# Nanobody mutations against a DUF2007 domain-containing protein

Target, a DUF2007 domain-containing protein: MWVDFKKAPNLMIAEMWKELLEGEGLPTQLLPEGHILSWGEQIPYRIMVPRGREHVAEEILRKL

Starting nanobody (numbered sequentially, not by an antibody scheme): QVQLQESGGGLVQAGGSLRLSCAASGRTSSIWAMGWFRQAPGKEREFVAAILLRSGSTKYVDSVKGRFTISRDNSKNTVYLEMNSLKPEDTAVYYCGAWEFVRDGSDLIVVVDYWGQGTQVTVSS

In silico complex, binder last:
Amino acid sequence: MWVDFKKAPNLMIAEMWKELLEGEGLPTQLLPEGHILSWGEQIPYRIMVPRGREHVAEEILRKL
Amino acid sequence: QVQLQESGGGLVQAGGSLRLSCAASGRTSSIWAMGWFRQAPGKEREFVAAILLRSGSTKYVDSVKGRFTISRDNSKNTVYLEMNSLKPEDTAVYYCGAWEFVRDGSDLIVVVDYWGQGTQVTVSS
Repeated sequence: MWVDFKKAPNLMIAEMWKELLEGEGLPTQLLPEGHILSWGEQIPYRIMVPRGREHVAEEILRKL
Repeated sequence: QVQLQESGGGLVQAGGSLRLSCAASGRTSSIWAMGWFRQAPGKEREFVAAILLRSGSTKYVDSVKGRFTISRDNSKNTVYLEMNSLKPEDTAVYYCGAWEFVRDGSDLIVVVDYWGQGTQVTVSS
């Protein structure tokens, strides 16, 4: 259902990506990397987009 | 290409308040977030607060929630950190940061950070 699009080094940066993509209408989810007991805001996050809509994400970035 | 200028640091007694300012200049139209980090002597630089400039969404480290407030002016070129109920453990150099999306090469977009010189905040007991 969801596929990796980008990684961010922390939650703040991940939220920048999410806001960029969702501002253009592309649903985005953020998943922390690592075991649940190690989760926090200062760990890497995966920026996930719907499978089959990766081209929408690429077009959004192309227009930047 | 982005310059950050902090102001408002100083010496204050515990329980007191300070307001830090950070003004961005240069090519600021692609800045998406601004925020504050701090570094106490002998410690690693730590995240304090950030604001996403388009939505106004804010984030804070747990130790400052309820005491510190980050905000921005209408131009989105200046952010403020209002620090209330200050404690000696808040003593640090506070650095303003800004984050933008940058095209790196033909098709790659990355996030680049910019930093100010820092402003000293000292909270005496």

All structures and effects on binding are computed, not measured, and reflect how a structure prediction model judges each interface.

## p.Trp32Tyr and p.Ala33Gly

This CDR1 pair is expected to reduce affinity sharply relative to the starting design, the first incumbent. Binder Trp32 lies against target Met16, Glu19 and Leu20, and Ala33 against Met16. The candidate cannot be placed reliably. Both mutations remove nonpolar surface, which may uncover the target helix, but their effects cannot be separated.

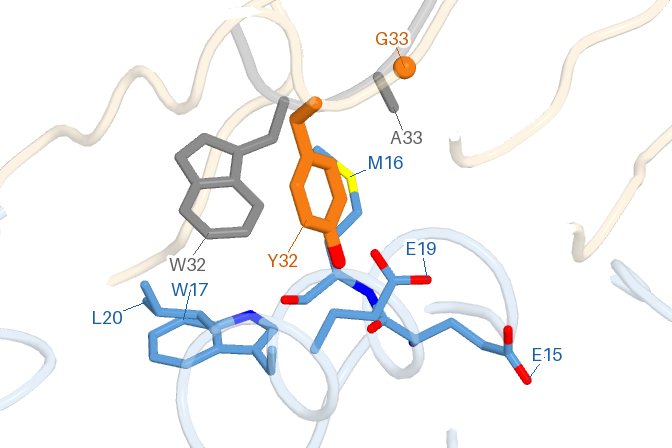
p.Trp32Tyr and p.Ala33Gly near target Met16, Glu19 and Leu20, with old side chains gray, new ones orange and target residues blue. Only one of the repeated predictions is pictured each time, with dashes for its possible hydrogen bonds; the description keeps to bonds found in a majority of the models.

## p.Phe101Tyr

The calculation strongly disfavors p.Phe101Tyr. In CDR3, Phe101 sits among target Met16, Trp17, Leu20 and Leu64, whereas tyrosine yields no dependable binding mode. This hydrophobic site probably offers the added hydroxyl neither room nor a partner.

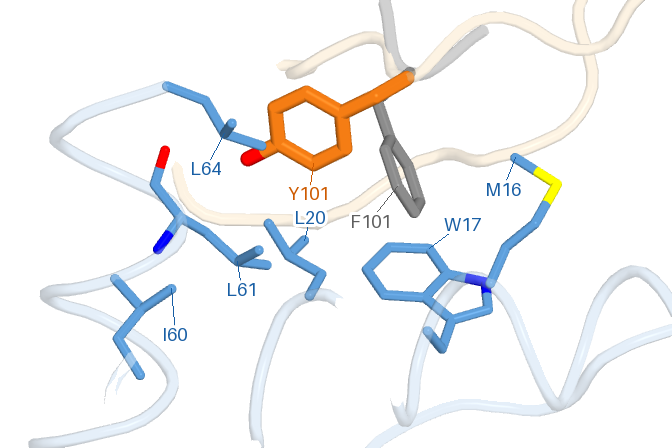
p.Phe101Tyr overlaid on the earlier design's pose, with target Met16, Trp17, Leu20 and Leu64.

## p.Arg54Lys

The predicted effect of p.Arg54Lys, in CDR2, is negative. Both side chains are positively charged and only graze target Glu19, so the contacts do not explain the loss.

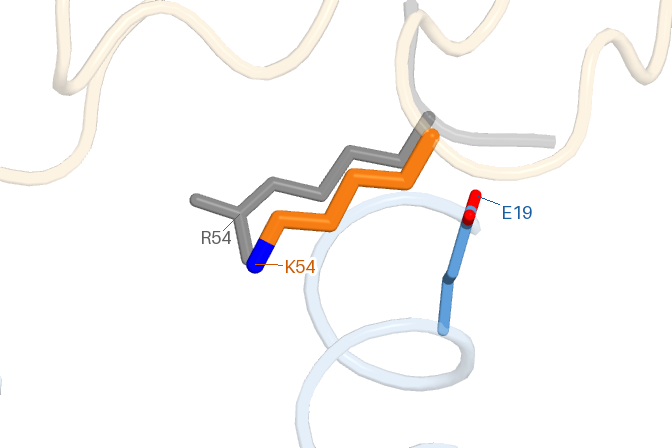
p.Arg54Lys beside target Glu19.

## p.Ser55Asn

p.Ser55Asn is expected to reduce affinity. Ser55 in CDR2 hydrogen-bonds to target Glu19, while the asparagine candidate has no trustworthy placement. An amide can also donate hydrogen bonds, but its reach and geometry may suit this carboxylate less well than a short hydroxyl.

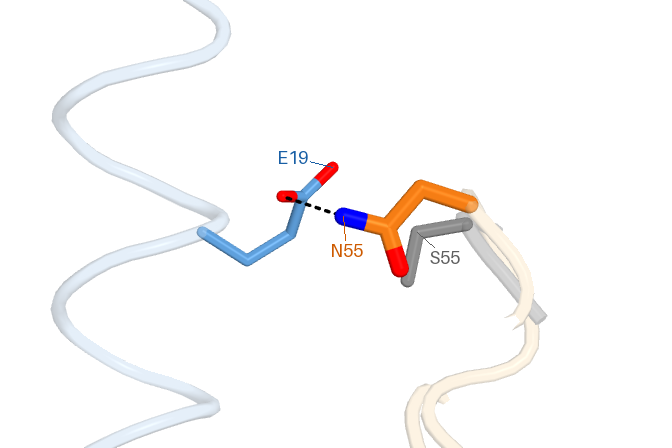
p.Ser55Asn beside target Glu19.

## p.Leu108Phe

Predicted affinity is essentially unchanged by p.Leu108Phe, and the incumbent stays. Either side chain at this CDR3 position merely brushes target Lys6, so the ring apparently has little to gain or disturb.

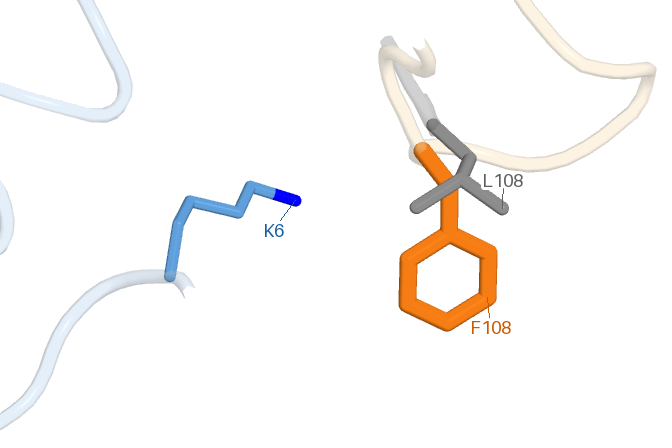
p.Leu108Phe beside target Lys6.

## p.Lys59Trp

The calculation favors p.Lys59Trp, which is carried forward. Lys59 in CDR2 contacts target Leu11 and forms a salt bridge with Glu15. Tryptophan gives up that bridge but spreads across target Leu11, Met12, Glu15 and Glu41, suggesting that broad coverage is worth more here than an ion pair.

Other contacts change too. Binder Phe47 gains target Met12, binder Leu52 gains target Met16, and binder Asp107 forms a salt bridge with target Lys6. Binder Trp99 loses target Ile13, and binder Arg103 loses its bond to the backbone of target Arg62. Part of CDR3 appears to slip by one position, with Leu108 and Val110 now occupying the sites previously held by Ile109 and Val111.

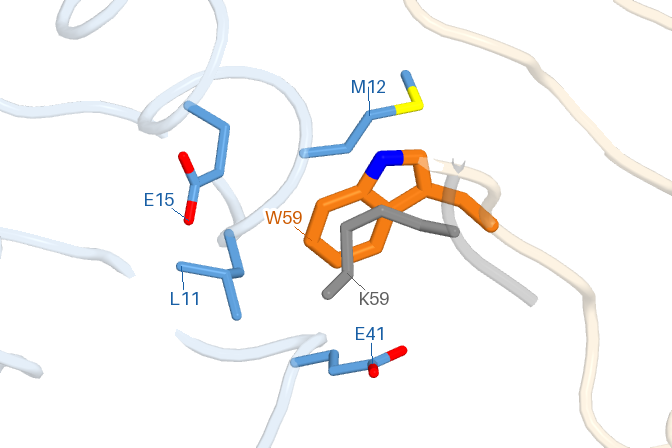
p.Lys59Trp with target Leu11, Met12, Glu15 and Glu41.

## p.Arg103Phe and p.Leu108Phe

Together, these CDR3 mutations have a strongly negative predicted effect. In the incumbent, Arg103 hydrogen-bonds to the backbone of target Leu61 and Leu64, and Leu108 rests on target Trp17, Leu61 and Leu64. The candidate's placement is uncertain. A phenyl ring cannot replace arginine's hydrogen bonds, and position 108, now within the interface, may no longer tolerate extra bulk. Either could be responsible.

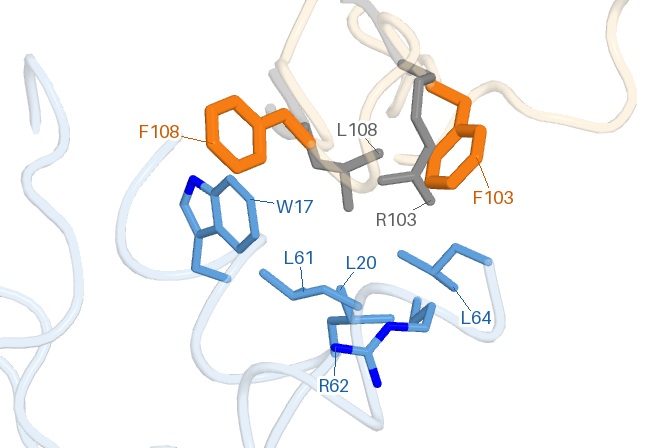
p.Arg103Phe and p.Leu108Phe near target Trp17, Leu61 and Leu64.

## p.Trp99Met

p.Trp99Met is disfavored by the calculation. Methionine at this CDR3 position retains tryptophan's partners, target Met12 and Met16, so no lost contact explains the result. A broad, rigid ring may support these flexible side chains better than another flexible chain does.

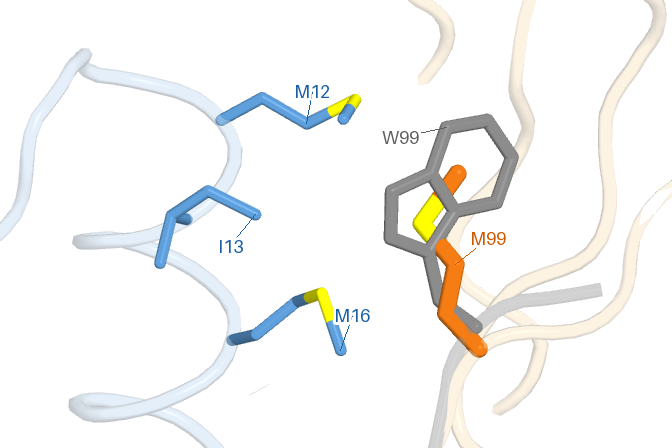
p.Trp99Met with target Met12, Ile13 and Met16.

## p.Leu52Ile

A large reduction in affinity is expected from p.Leu52Ile. Leu52 in CDR2 lies along target Glu15, Met16 and Glu19, but its isomer gives no convincing complex. Size and hydrophobicity are conserved, which points to shape: isoleucine branches closer to the backbone.

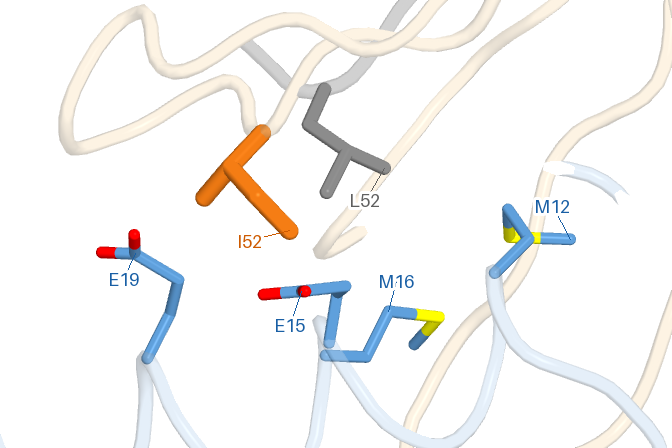
p.Leu52Ile near target Glu15, Met16 and Glu19.

## p.Val110Tyr

For p.Val110Tyr, the predicted effect is strongly negative. Val110 in CDR3 nestles against target Ile13, Met16 and Trp17, and with tyrosine the binding mode is unresolved. The much larger ring probably overfills this site.

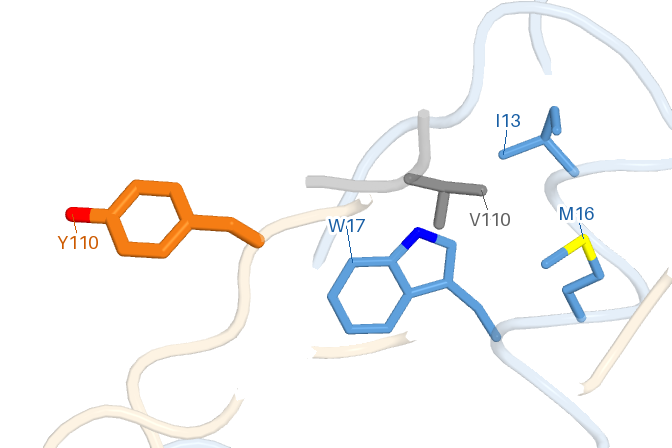
p.Val110Tyr overlaid on the earlier design's pose, with target Ile13, Met16 and Trp17.

## p.Leu52Phe and p.Arg103Ala

The calculation weighs heavily against this pair. No reliable complex emerges to replace Leu52's contacts with target Glu15, Met16 and Glu19, or Arg103's bonds to the backbone of target Leu61 and Leu64. Phenylalanine may crowd the helix, and alanine has no side-chain donor, but neither mutation is tested alone.

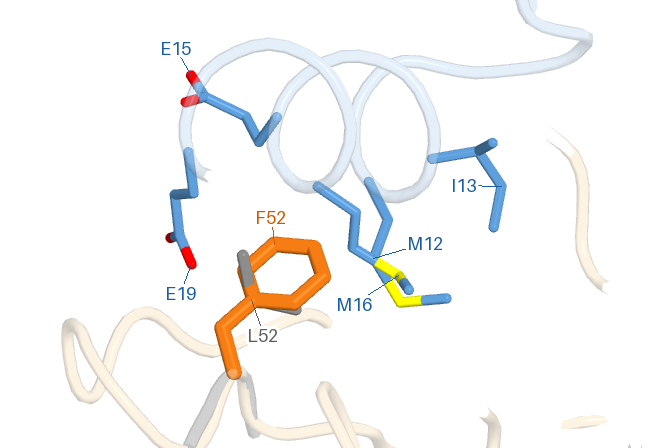
p.Leu52Phe overlaid on the earlier design's pose, with target Glu15, Met16 and Glu19.

## p.Leu108Ile and p.Val111Ser

These CDR3 mutations are expected to enhance affinity, and both enter the incumbent. Ile108 keeps leucine's contacts with target Trp17 and Leu61, loses Leu64 in this model, and uses its backbone to hydrogen-bond to target Lys6. Neither valine nor serine at 111 touches the target consistently. Isoleucine's branching may favor an extended backbone, while serine may reduce exposed hydrophobic surface; the credit cannot be divided.

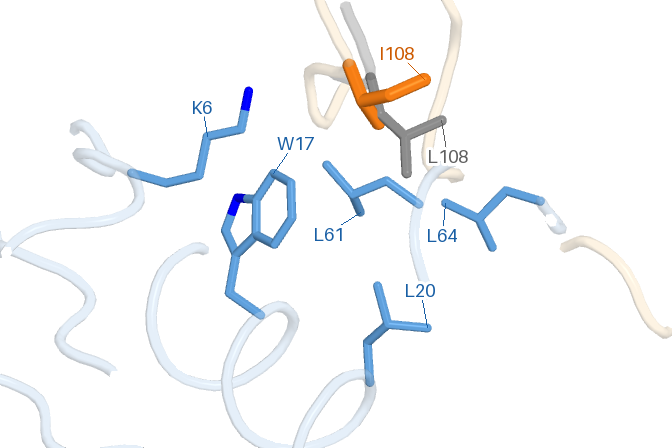
p.Leu108Ile with target Lys6, Trp17, Leu61 and Leu64.

## p.Ala33Ile

p.Ala33Ile is strongly disfavored by the calculation. Ala33 in CDR1 makes only marginal contact with target Met16, yet isoleucine leaves the complex poorly defined. Light contact evidently need not mean spare room, and the branched chain may crowd the target or neighboring binder residues.

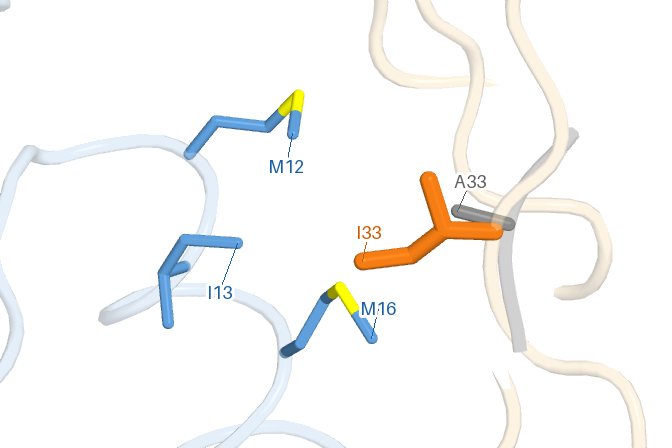
p.Ala33Ile overlaid on the earlier design's pose, with target Met12, Ile13 and Met16.

## p.Arg54Ala and p.Trp99Tyr

This combination is expected to reduce affinity. Ala54, like arginine, scarcely reaches target Glu19. Tyr99 keeps target Met12 and Met16 and adds Ile13. Elsewhere, binder Ala33 settles against target Met16, while binder Ile108 loses its hydrogen bond to target Lys6. The added contacts bring no net gain, and the cost could come from the lost charge, the smaller ring or both.

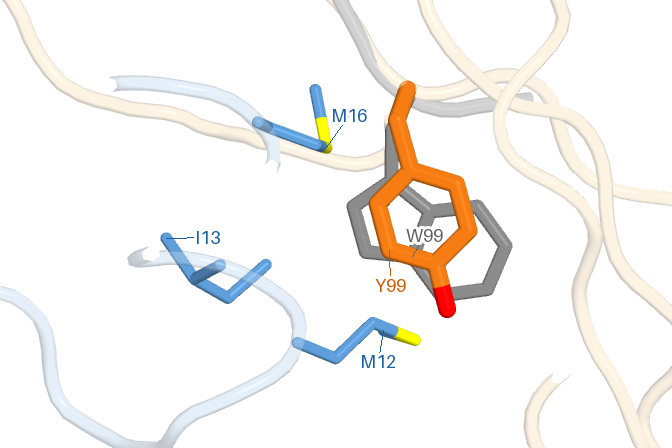
p.Trp99Tyr with target Met12, Ile13 and Met16.

## p.Asp113Ala

The predicted effect of p.Asp113Ala is positive, and the candidate becomes the incumbent. Neither residue at this CDR3 position makes a lasting contact with the target, although binder Ala33 now rests against target Met16. The contacts explain little; removing the charge may indirectly help the loop adopt its bound shape.

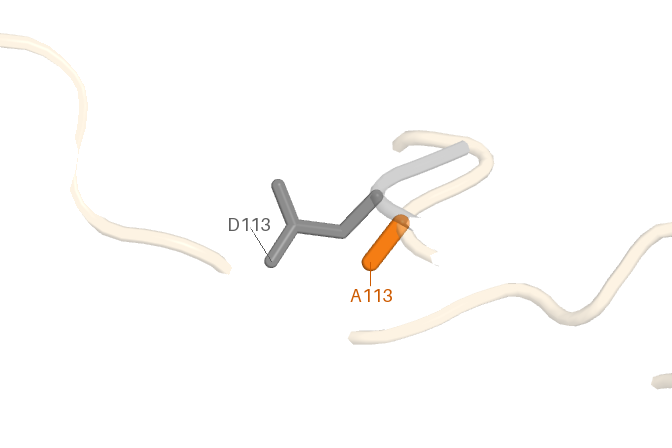
p.Asp113Ala, with no target residue close enough to be drawn.

## p.Ser55Arg and p.Phe101Leu

Affinity is expected to fall substantially with this pair. In place of serine's hydrogen bond, Arg55 forms a salt bridge with target Glu15, lies against target Glu19 and makes a backbone hydrogen bond with it. Leu101 keeps target Trp17, Leu20 and Leu64 but loses Met16. Binder Val110 also loses target Met16, and binder Trp32 loses target Glu19. The new salt bridge apparently cannot offset the thinner packing, though this candidate alone cannot assign the loss.

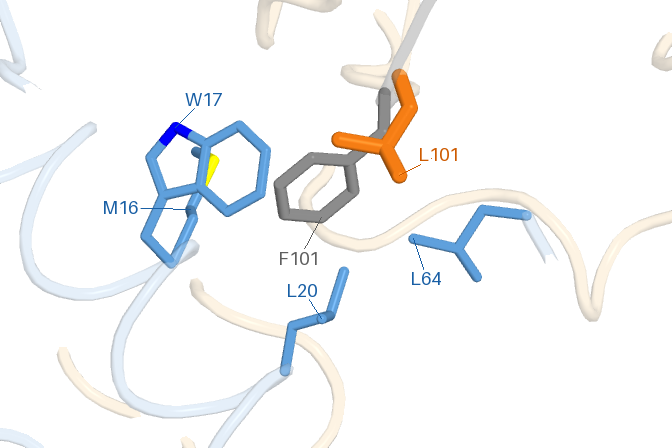
p.Phe101Leu with target Met16, Trp17, Leu20 and Leu64.

## p.Phe101Leu

On its own, p.Phe101Leu is also strongly disfavored by the calculation. Leucine again contacts target Trp17, Leu20 and Leu64 without reaching Met16, and binder Trp32 again loses target Glu19. This mutation is therefore sufficient for a large predicted loss, leaving the effect of Arg55 unknown. Together with the tyrosine result, it suggests a site that needs a full, nonpolar ring.

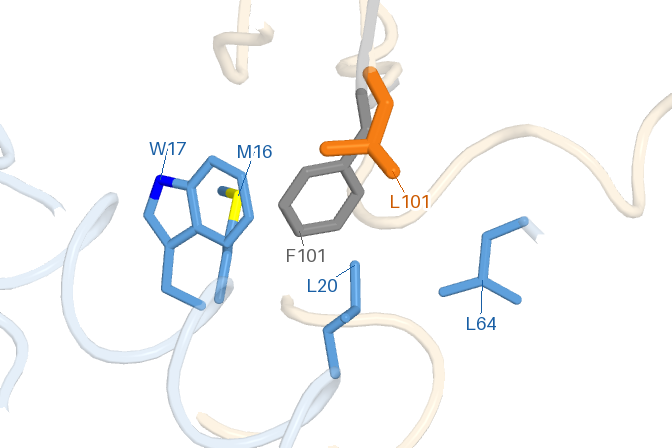
p.Phe101Leu alone, with target Met16, Trp17, Leu20 and Leu64.

## Final design and target preferences

The best design carries p.Lys59Trp, p.Leu108Ile, p.Val111Ser and p.Asp113Ala. Its interface is modelled with confidence, and its predicted binding is far better than that of the starting design.

Final sequence: QVQLQESGGGLVQAGGSLRLSCAASGRTSSIWAMGWFRQAPGKEREFVAAILLRSGSTWYVDSVKGRFTISRDNSKNTVYLEMNSLKPEDTAVYYCGAWEFVRDGSDIIVSVAYWGQGTQVTVSS

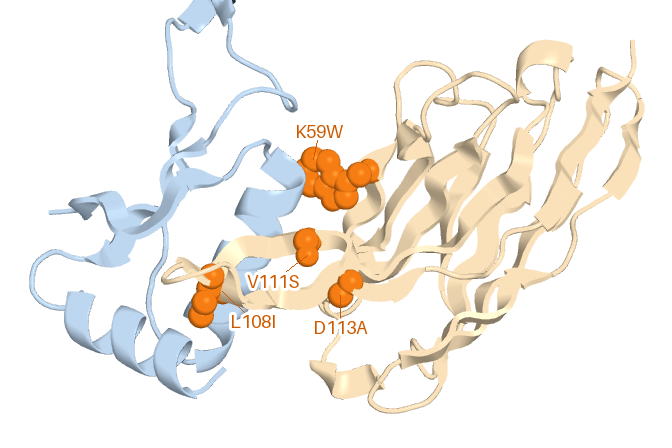
The whole final complex, with the target pale blue, the binder pale orange and side chains that differ from the start shown as orange spheres.

The predictions favor closely fitted nonpolar coverage of the target helix bearing Met12, Met16, Trp17 and Leu20. Binder Trp59 and Trp99 supply broad rings near target Met12, supported by binder Phe47 and Ala50. Binder Phe101 fills the site between target Met16, Trp17, Leu20 and Leu64, with binder Trp32 covering target Glu19 and Leu20. Aliphatic shape matters as well, with leucine preferred at binder position 52 and small residues at 33 and 110. Binder Ile108 covers target Trp17, Leu61 and Leu64 in the final model, where its hydrogen bond to target Lys6 is absent.

Polar contacts complete the modelled interface: binder Ser55 with target Glu19, binder Asp107 with target Lys6, and binder Arg103 with the backbone of target Leu61 and Leu64. Away from direct contact, the calculations favor Ala113 in the binder and accept Ser111 alongside Ile108. They argue against added bulk at binder positions 33 and 110, a hydroxyl or smaller side chain at 101, and even conservative replacements at 52, 54 and 55.